# Side-chain swaps in a minibinder against a GntR family regulator

The target is a GntR family transcriptional regulator from Mycoplasmopsis felis.

Target sequence: MRSIVVSAYQKLESIGAIYSISKRGHFVAENFHNLIKPIPFMLDVDRIFSNEVTSIKPNWFQEKNIIFVNGFRTFEKQLEKKGQIIGQAEIYISLKVVDLYEPLNLNKPLVASLNDRKALKNIVYELKYEKCSKLNDELLVVITFWGYDNDSVSIAGKYYIKPEFFKFYHQEFSLNH

Starting binder: MILAIQDEYEEDGRTHIDATVIYGDETASAYIVFDGDDLEELDVDYEGEPTDEFRLQVLIATGFANFARKNLI

Predicted starting complex, target first:
């Protein structure tokens, strides 16, 4: 816990002039439009490969109390930079939203597909920096998400990304203007 | 860090986001407005007195909210 928090804090400390000068989170909004741009996120990837797979319910569904009432379809993504796999994803879509054998356009972002069907009312993201067996035994950026329609979970997923390919640009909200 | 997007809508070319940010035992509500990629408004209501770390987490969450809405992952 502490080492993960310290690591994330240290990555932001290079831009910490903003918050060390800042008084409150509220005034940060007042300063952004005048002096500081928001922290841009960048995913440094050349290609994303997506395919549908068969899977059982992952253990982390229980931890997040994720229940797909009618079951789900599972999709994998592989994130590639210069021929190297730098990230992976597993994505689950409710069978209440899509039919079991319905063709899906995997070239289109899945969240956008759910928005087109009005199947996504709200969404939760969990952003962590943790040690995983995925991609090697090293620290990864892990993004877990789950979203709801009005009644139940419609989508859930988990991304694992090597930190050097998931970046924050501190120079973009520096006070050196 | 947990970012819960409670509502998101487009109005007059702006993206409006109602969100909750949770980090450890700290919680805040945020009203966020983007004009494209430019942060136009960030109104944060902290539960209690925020630590410096949590104030930074809210900034991270704000940037991530804009990134996530583009669904590049």
């Amino acid at each position: 816990m502490r080492s993960i928090v310290v690591s994330a804090y240290q990555k932001l400390e290079s831009i910490g002039a903003i918050y060390s000068i800042s008084k409150r989170g509220h005034f940060v909004a007042e300063n952004f439009h005048n002096l500081i741009k928001p922290i841009p996120f960048m995913l440094d990837v050349d290609r994303i490969f997506s395919n549908e797979v068969t899977s059982i319910k992952p253990n982390w569904f229980q931890e997040k109390n994720i229940i797909f009432v009618n079951g789900f379809r599972t999709f994998e993504k592989q994130l590639e930079k210069k021929g190297q796999i730098i990230g992976q994803a597993e994505i689950y879509i409710s069978l209440k939203v899509v039919d079991l054998y319905e063709p899906l356009n995997l070239n289109k972002p899945l969240v956008a597909s759910l928005n087109d069907r009005k199947a996504l009312k709200n969404i939760v993201y969990e952003l962590k920096y943790e040690k995983c067996s995925k991609l090697n035994d090293e620290l990864l950026v892990v993004i877990t998400f789950w979203g709801y329609d009005n009644d139940s979970v419609s989508i859930a997923g988990k991304y694992y990304i090597k930190p050097e390919f998931f970046k924050f640009y501190h120079q973009e909200f520096s006070l050196n203007h | 860090m947990i970012l819960a997007i409670q509502d998101e809508y487009e109005e007059d070319g702006r993206t409006h986001i109602d969100a909750t940010v949770i980090y450890g035992d700290e919680t805040a509500s945020a009203y966020i407005v983007f004009d494209g990629d430019d942060l136009e408004e960030l109104d944060v209501d902290y539960e209690g007195e925020p630590t410096d770390e949590f104030r930074l987490q809210v900034l991270i969450a704000t940037g991530f909210a804009n990134f996530a809405r583009k669904n590049l992952i």

All structures and binding effects here are computed predictions, not bench measurements.

## I60Y

Binder Ile60, in the helix, rests against target Ile39, Phe41 and Phe168. The predicted verdict on I60Y is neutral, so the starting design remains the baseline.

Tyrosine keeps the same partners, while the binder shifts and its fourth strand gains hydrogen bonds to target Glu30, Asn31 and Phe32. The patch apparently accepts a ring without rewarding it.

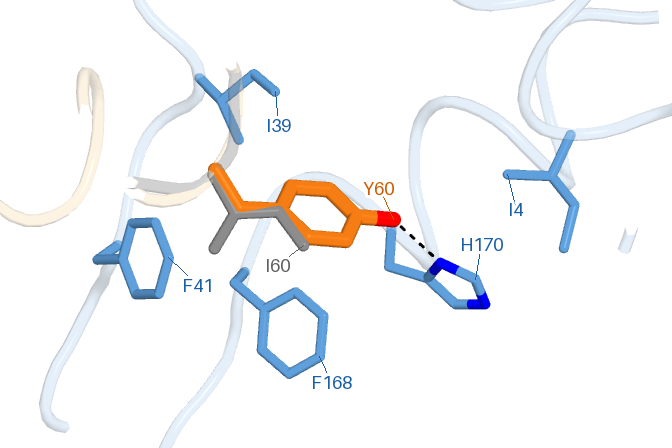
I60Y near target Ile39, Phe41 and Phe168, with the old side chain gray, the new one orange and target residues blue. The close-ups each come from a single predicted structure, whose polar contacts are dashed; a bond that most other predictions lack is treated as absent in the text.

## I73R

The binder's terminal Ile73 hydrogen-bonds through its backbone to target Lys77 and Tyr159. I73R leaves the modelled complex about as stable as before and is not kept.

In a shifted pose, arginine only grazes target Lys77, Pro109, Leu110 and Val111, and binder Phe64 loses target Phe166. The contacts don't explain why this costs so little.

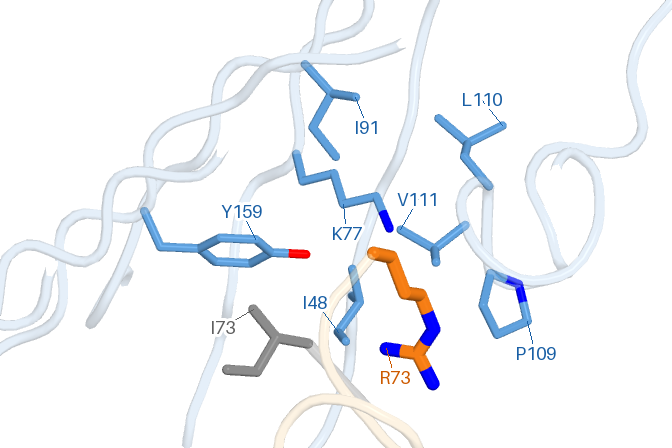
I73R with target Lys77, Leu110, Val111 and Tyr159.

## I5F

Ile5, on the binder's first strand, pairs backbones with target Ile123 and leans on Ile123 and Tyr125. After I5F, the binder is expected to bind as before, so Ile5 stays.

Phenylalanine preserves these contacts through a shift in pose and adds a backbone hydrogen bond to target Asn122. Strand pairing probably matters more here than which hydrophobic side chain comes with it.

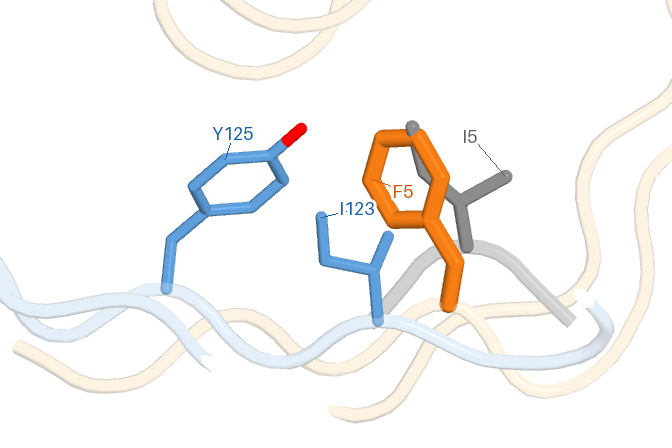
I5F beside target Ile123 and Tyr125.

## F34W

Phe34, on the binder's third strand, sits against target Pro38. The F34W variant is predicted to bind more strongly than the baseline and replaces it.

Tryptophan itself makes no consistent target contact, but the binder resettles, bringing its Leu59 onto target Ile36 and its Ile73 onto target Ile155. The benefit may be indirect, with the larger ring changing how the binder sits.

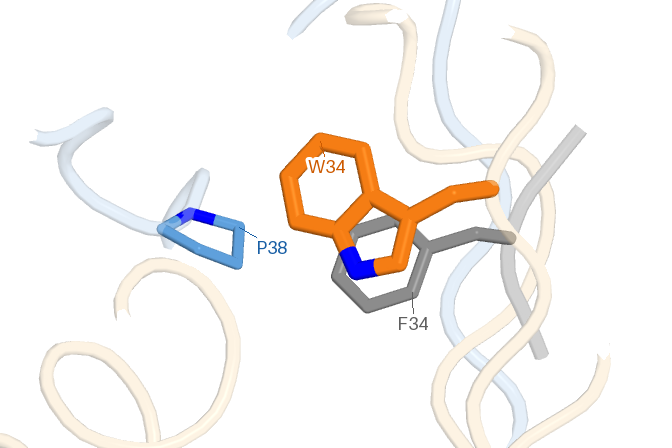
F34W beside target Pro38.

## L56D

Leu56, in the binder's helix, has no regular partner on the target. L56D comes out neutral in the prediction, and the baseline still carries only F34W.

Aspartate just brushes target His170. As the pose moves, binder Gln6 gains a backbone hydrogen bond to target Asn122, while the recent contacts with target Ile36 and Ile155 disappear. These changes may cancel.

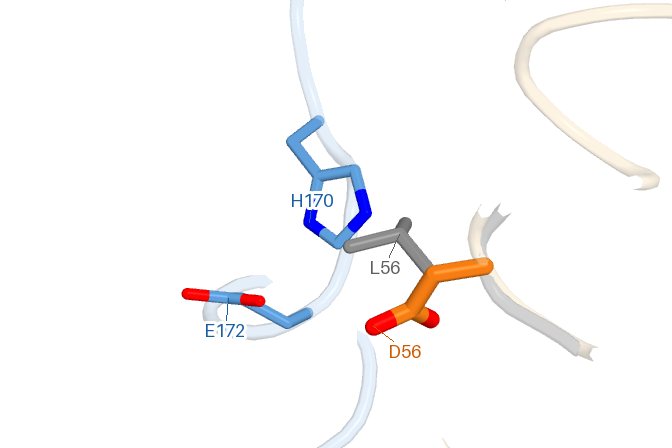
L56D near target His170 and Glu172.

## D45T

Asp45 lies on the binder's fourth strand without reliably touching the target. D45T leaves the computed stability of the complex essentially unchanged, so Asp45 stays.

Threonine meets target Phe27 in an altered pose. It suits strands and offers a methyl group to the ring, but that contact is presumably too small to matter.

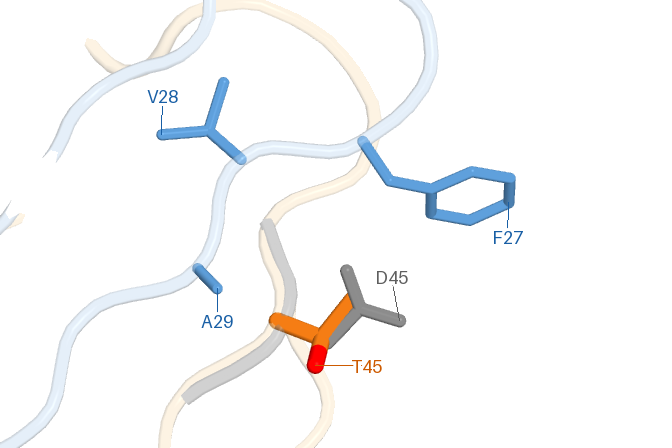
D45T with target Phe27, Val28 and Ala29.

## E53L

Glu53, early in the binder's helix, only skims target Tyr9. After E53L, the binder is predicted to bind far more loosely, and the swap is dropped.

The variant cannot be placed reliably on the target, and so faint a contact doesn't explain that. Negative charge often stabilizes the start of a helix, so glutamate may be supporting the binder's own fold.

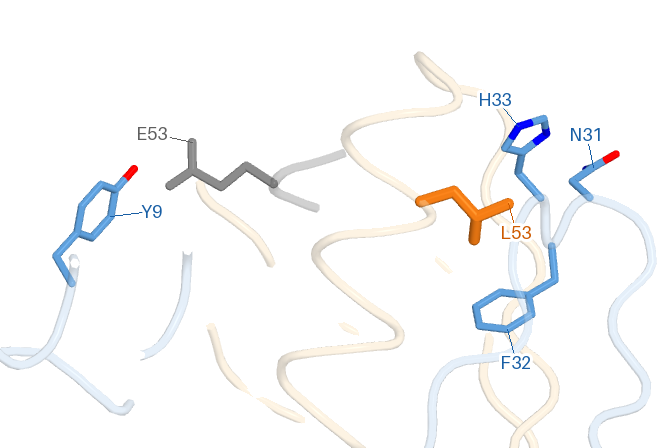
E53L laid onto the baseline pose, with target Tyr9, Asn31, Phe32 and His33.

## L59E

Binder Leu59, in the helix, contacts target Ile36 in the current baseline. Modelled binding is stronger for the L59E variant, so the baseline now carries F34W and L59E.

Glutamate lies against target Ile39, and the pose changes. Binder Thr20 reaches target Ile18, binder Glu41 meets target His33, and binder Leu42 pairs backbones with target Phe32. Glu59 forms no salt bridge, so the gain plausibly comes from this broader fit.

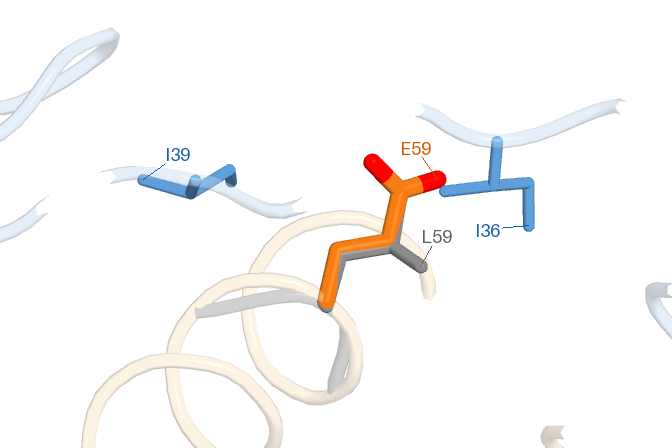
L59E with target Ile36 and Ile39.

## G48A

Gly48, in a binder loop, hydrogen-bonds to target His26, backbone to backbone. The computed verdict on G48A is neutral, and glycine stays.

Alanine loses that bond and lightly touches target Gly25 and Val28, while binder Glu47 stops resting on target Ser22. This edge of the interface seems to tolerate small rearrangements.

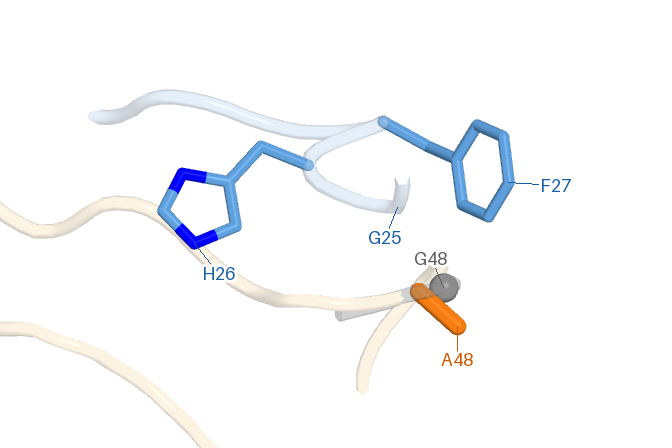
G48A beside target Gly25, His26 and Phe27.

## Y23F

Tyr23, on the binder's second strand, makes no lasting target contact. Y23F leaves the predicted complex about equally stable and is not carried forward.

Phenylalanine is just as uninvolved, although binder Glu47 loses its hydrogen bond to the backbone of target Ser22. The tyrosine hydroxyl appears dispensable.

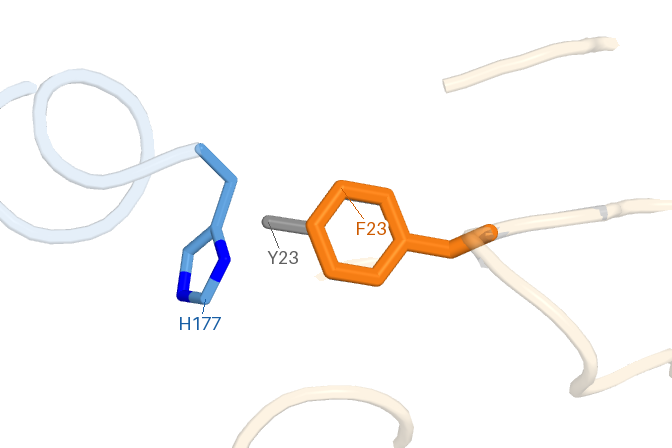
Y23F with target His177.

## F67V

Phe67, in the binder's helix, nestles among target Phe41, Leu43 and Phe166. After F67V, the binder is expected to bind more loosely, so Phe67 stays.

Valine has no stable hold on that patch. The binder also shifts, and its fourth strand loses contact with target His33 and backbone bonds to Glu30 and Phe32. Valine is probably too short to cover the hydrophobic surface that the ring reaches.

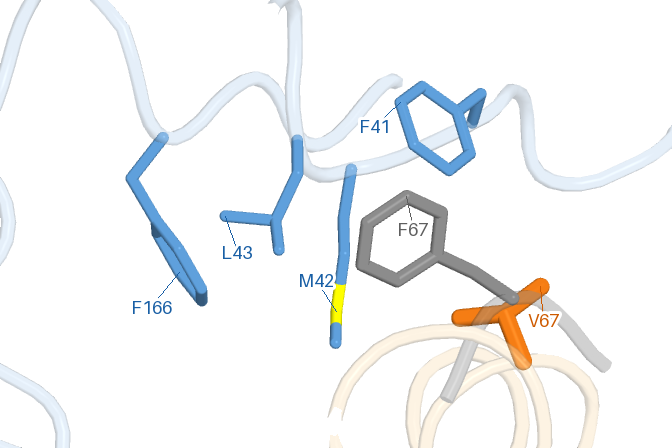
F67V with target Phe41, Leu43 and Phe166.

## E41I

Glu41, on the binder's fourth strand, leans on target His33. The E41I variant is predicted to bind about as strongly as the baseline and is not adopted.

Isoleucine pairs backbones with target Ile36 and touches Ile36 and Pro38. The shifted binder gains, among other contacts, a salt bridge from its Glu40 to target Lys37, but its Trp34 and Leu39 leave target Pro38 and its Thr20 leaves target Ile18. It looks like an even trade.

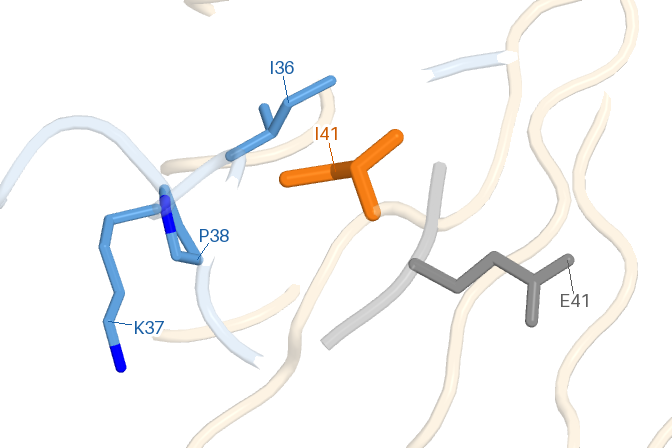
E41I beside target Ile36, Lys37 and Pro38.

## E53N

In the current baseline, binder Glu53 makes only glancing contact with target His177. The predicted verdict on E53N is a large loss, so glutamate stays.

As with leucine, no dependable bound arrangement emerges, and the contacts offer no explanation. Both the hydrophobic and the polar replacement remove a negative charge, which suggests that the charge matters, perhaps to the helix.

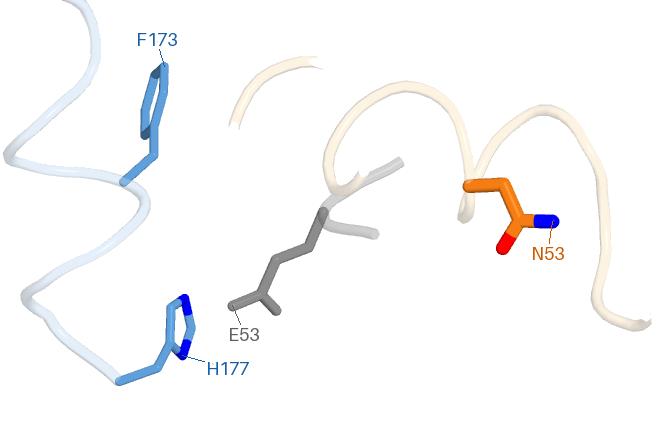
E53N laid onto the baseline pose, with target Phe173 and His177.

## I60L

Binder Ile60 now rests on target Phe168. I60L destabilizes the modelled complex and is dropped.

Leucine touches both target Phe41 and Phe168, but binder Thr20 loses target Ile18 and binder Glu47 loses target Ser22. Similar losses occur in neutral variants, so they are an incomplete explanation. Since tyrosine is tolerated in the starting design, the cost may reflect leucine's particular shape in this pose.

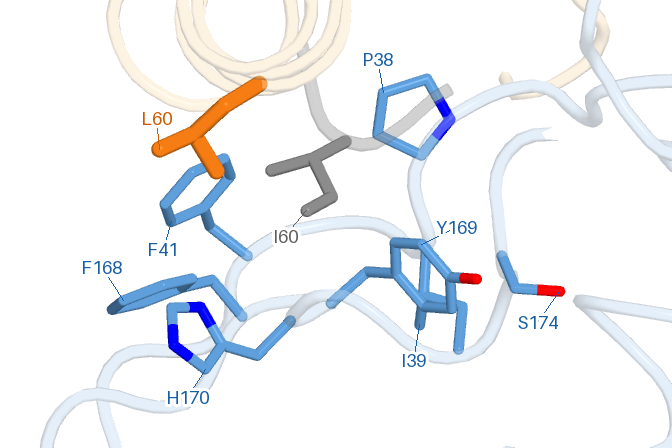
I60L with target Ile39, Phe41, Phe168 and His170.

## T20Y

Thr20, on the binder's second strand, touches target Ile18. After T20Y, the binder is expected to bind much as before, and the baseline stands.

Tyrosine finds no consistent partner, and binder Glu47 lets go of target Ser22. Both lost contacts are probably peripheral.

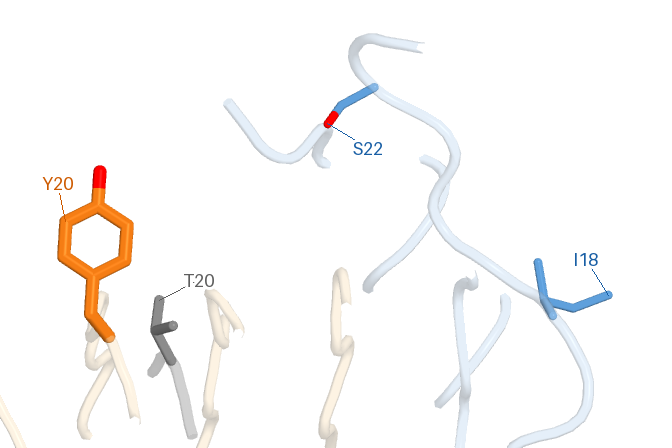
T20Y near target Ile18 and Ser22.

## The resulting design and what the target wants

The best design carries F34W and L59E. It is predicted to bind far better than the start, with a confidently modelled interface.

Final binder: MILAIQDEYEEDGRTHIDATVIYGDETASAYIVWDGDDLEELDVDYEGEPTDEFRLQVEIATGFANFARKNLI

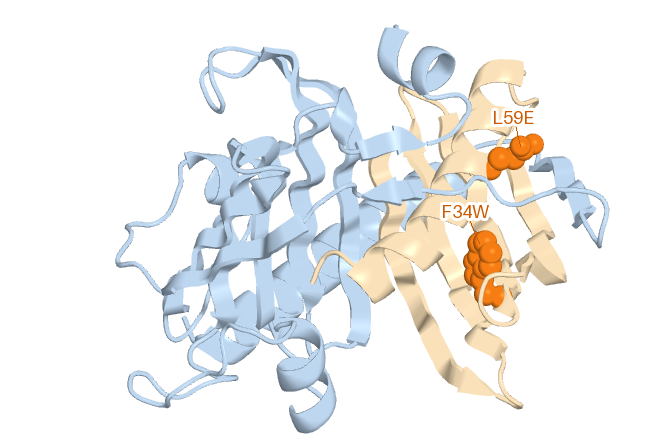
The final complex, with the target pale blue, the binder pale orange and the F34W and L59E side chains as orange spheres.

The predictions favor backbone pairing along two stretches. Binder Met1, Leu3 and Ile5 pair with target Leu127, Tyr125 and Ile123, while binder Leu42, Val44, Tyr46 and Gly48 pair with target Phe32, Glu30, Val28 and His26.

They also favor a hydrophobic helix face. Binder Phe64 and Phe67 cover the patch around target Phe41 and Phe166, and binder Ile60 meets target Phe168. Phenylalanine beats valine at 67 and isoleucine beats leucine at 60, while the case for Phe64 rests on contacts alone.

Elsewhere on the binder, the predictions prefer bulky tryptophan at 34 and glutamate at 59, apparently for their effect on the overall fit, and glutamate at 53 despite its minimal contact. They argue against shrinking Phe67, putting leucine at 60 or neutralizing Glu53, and they give little reward for simply adding contacts at binder positions 41 and 45.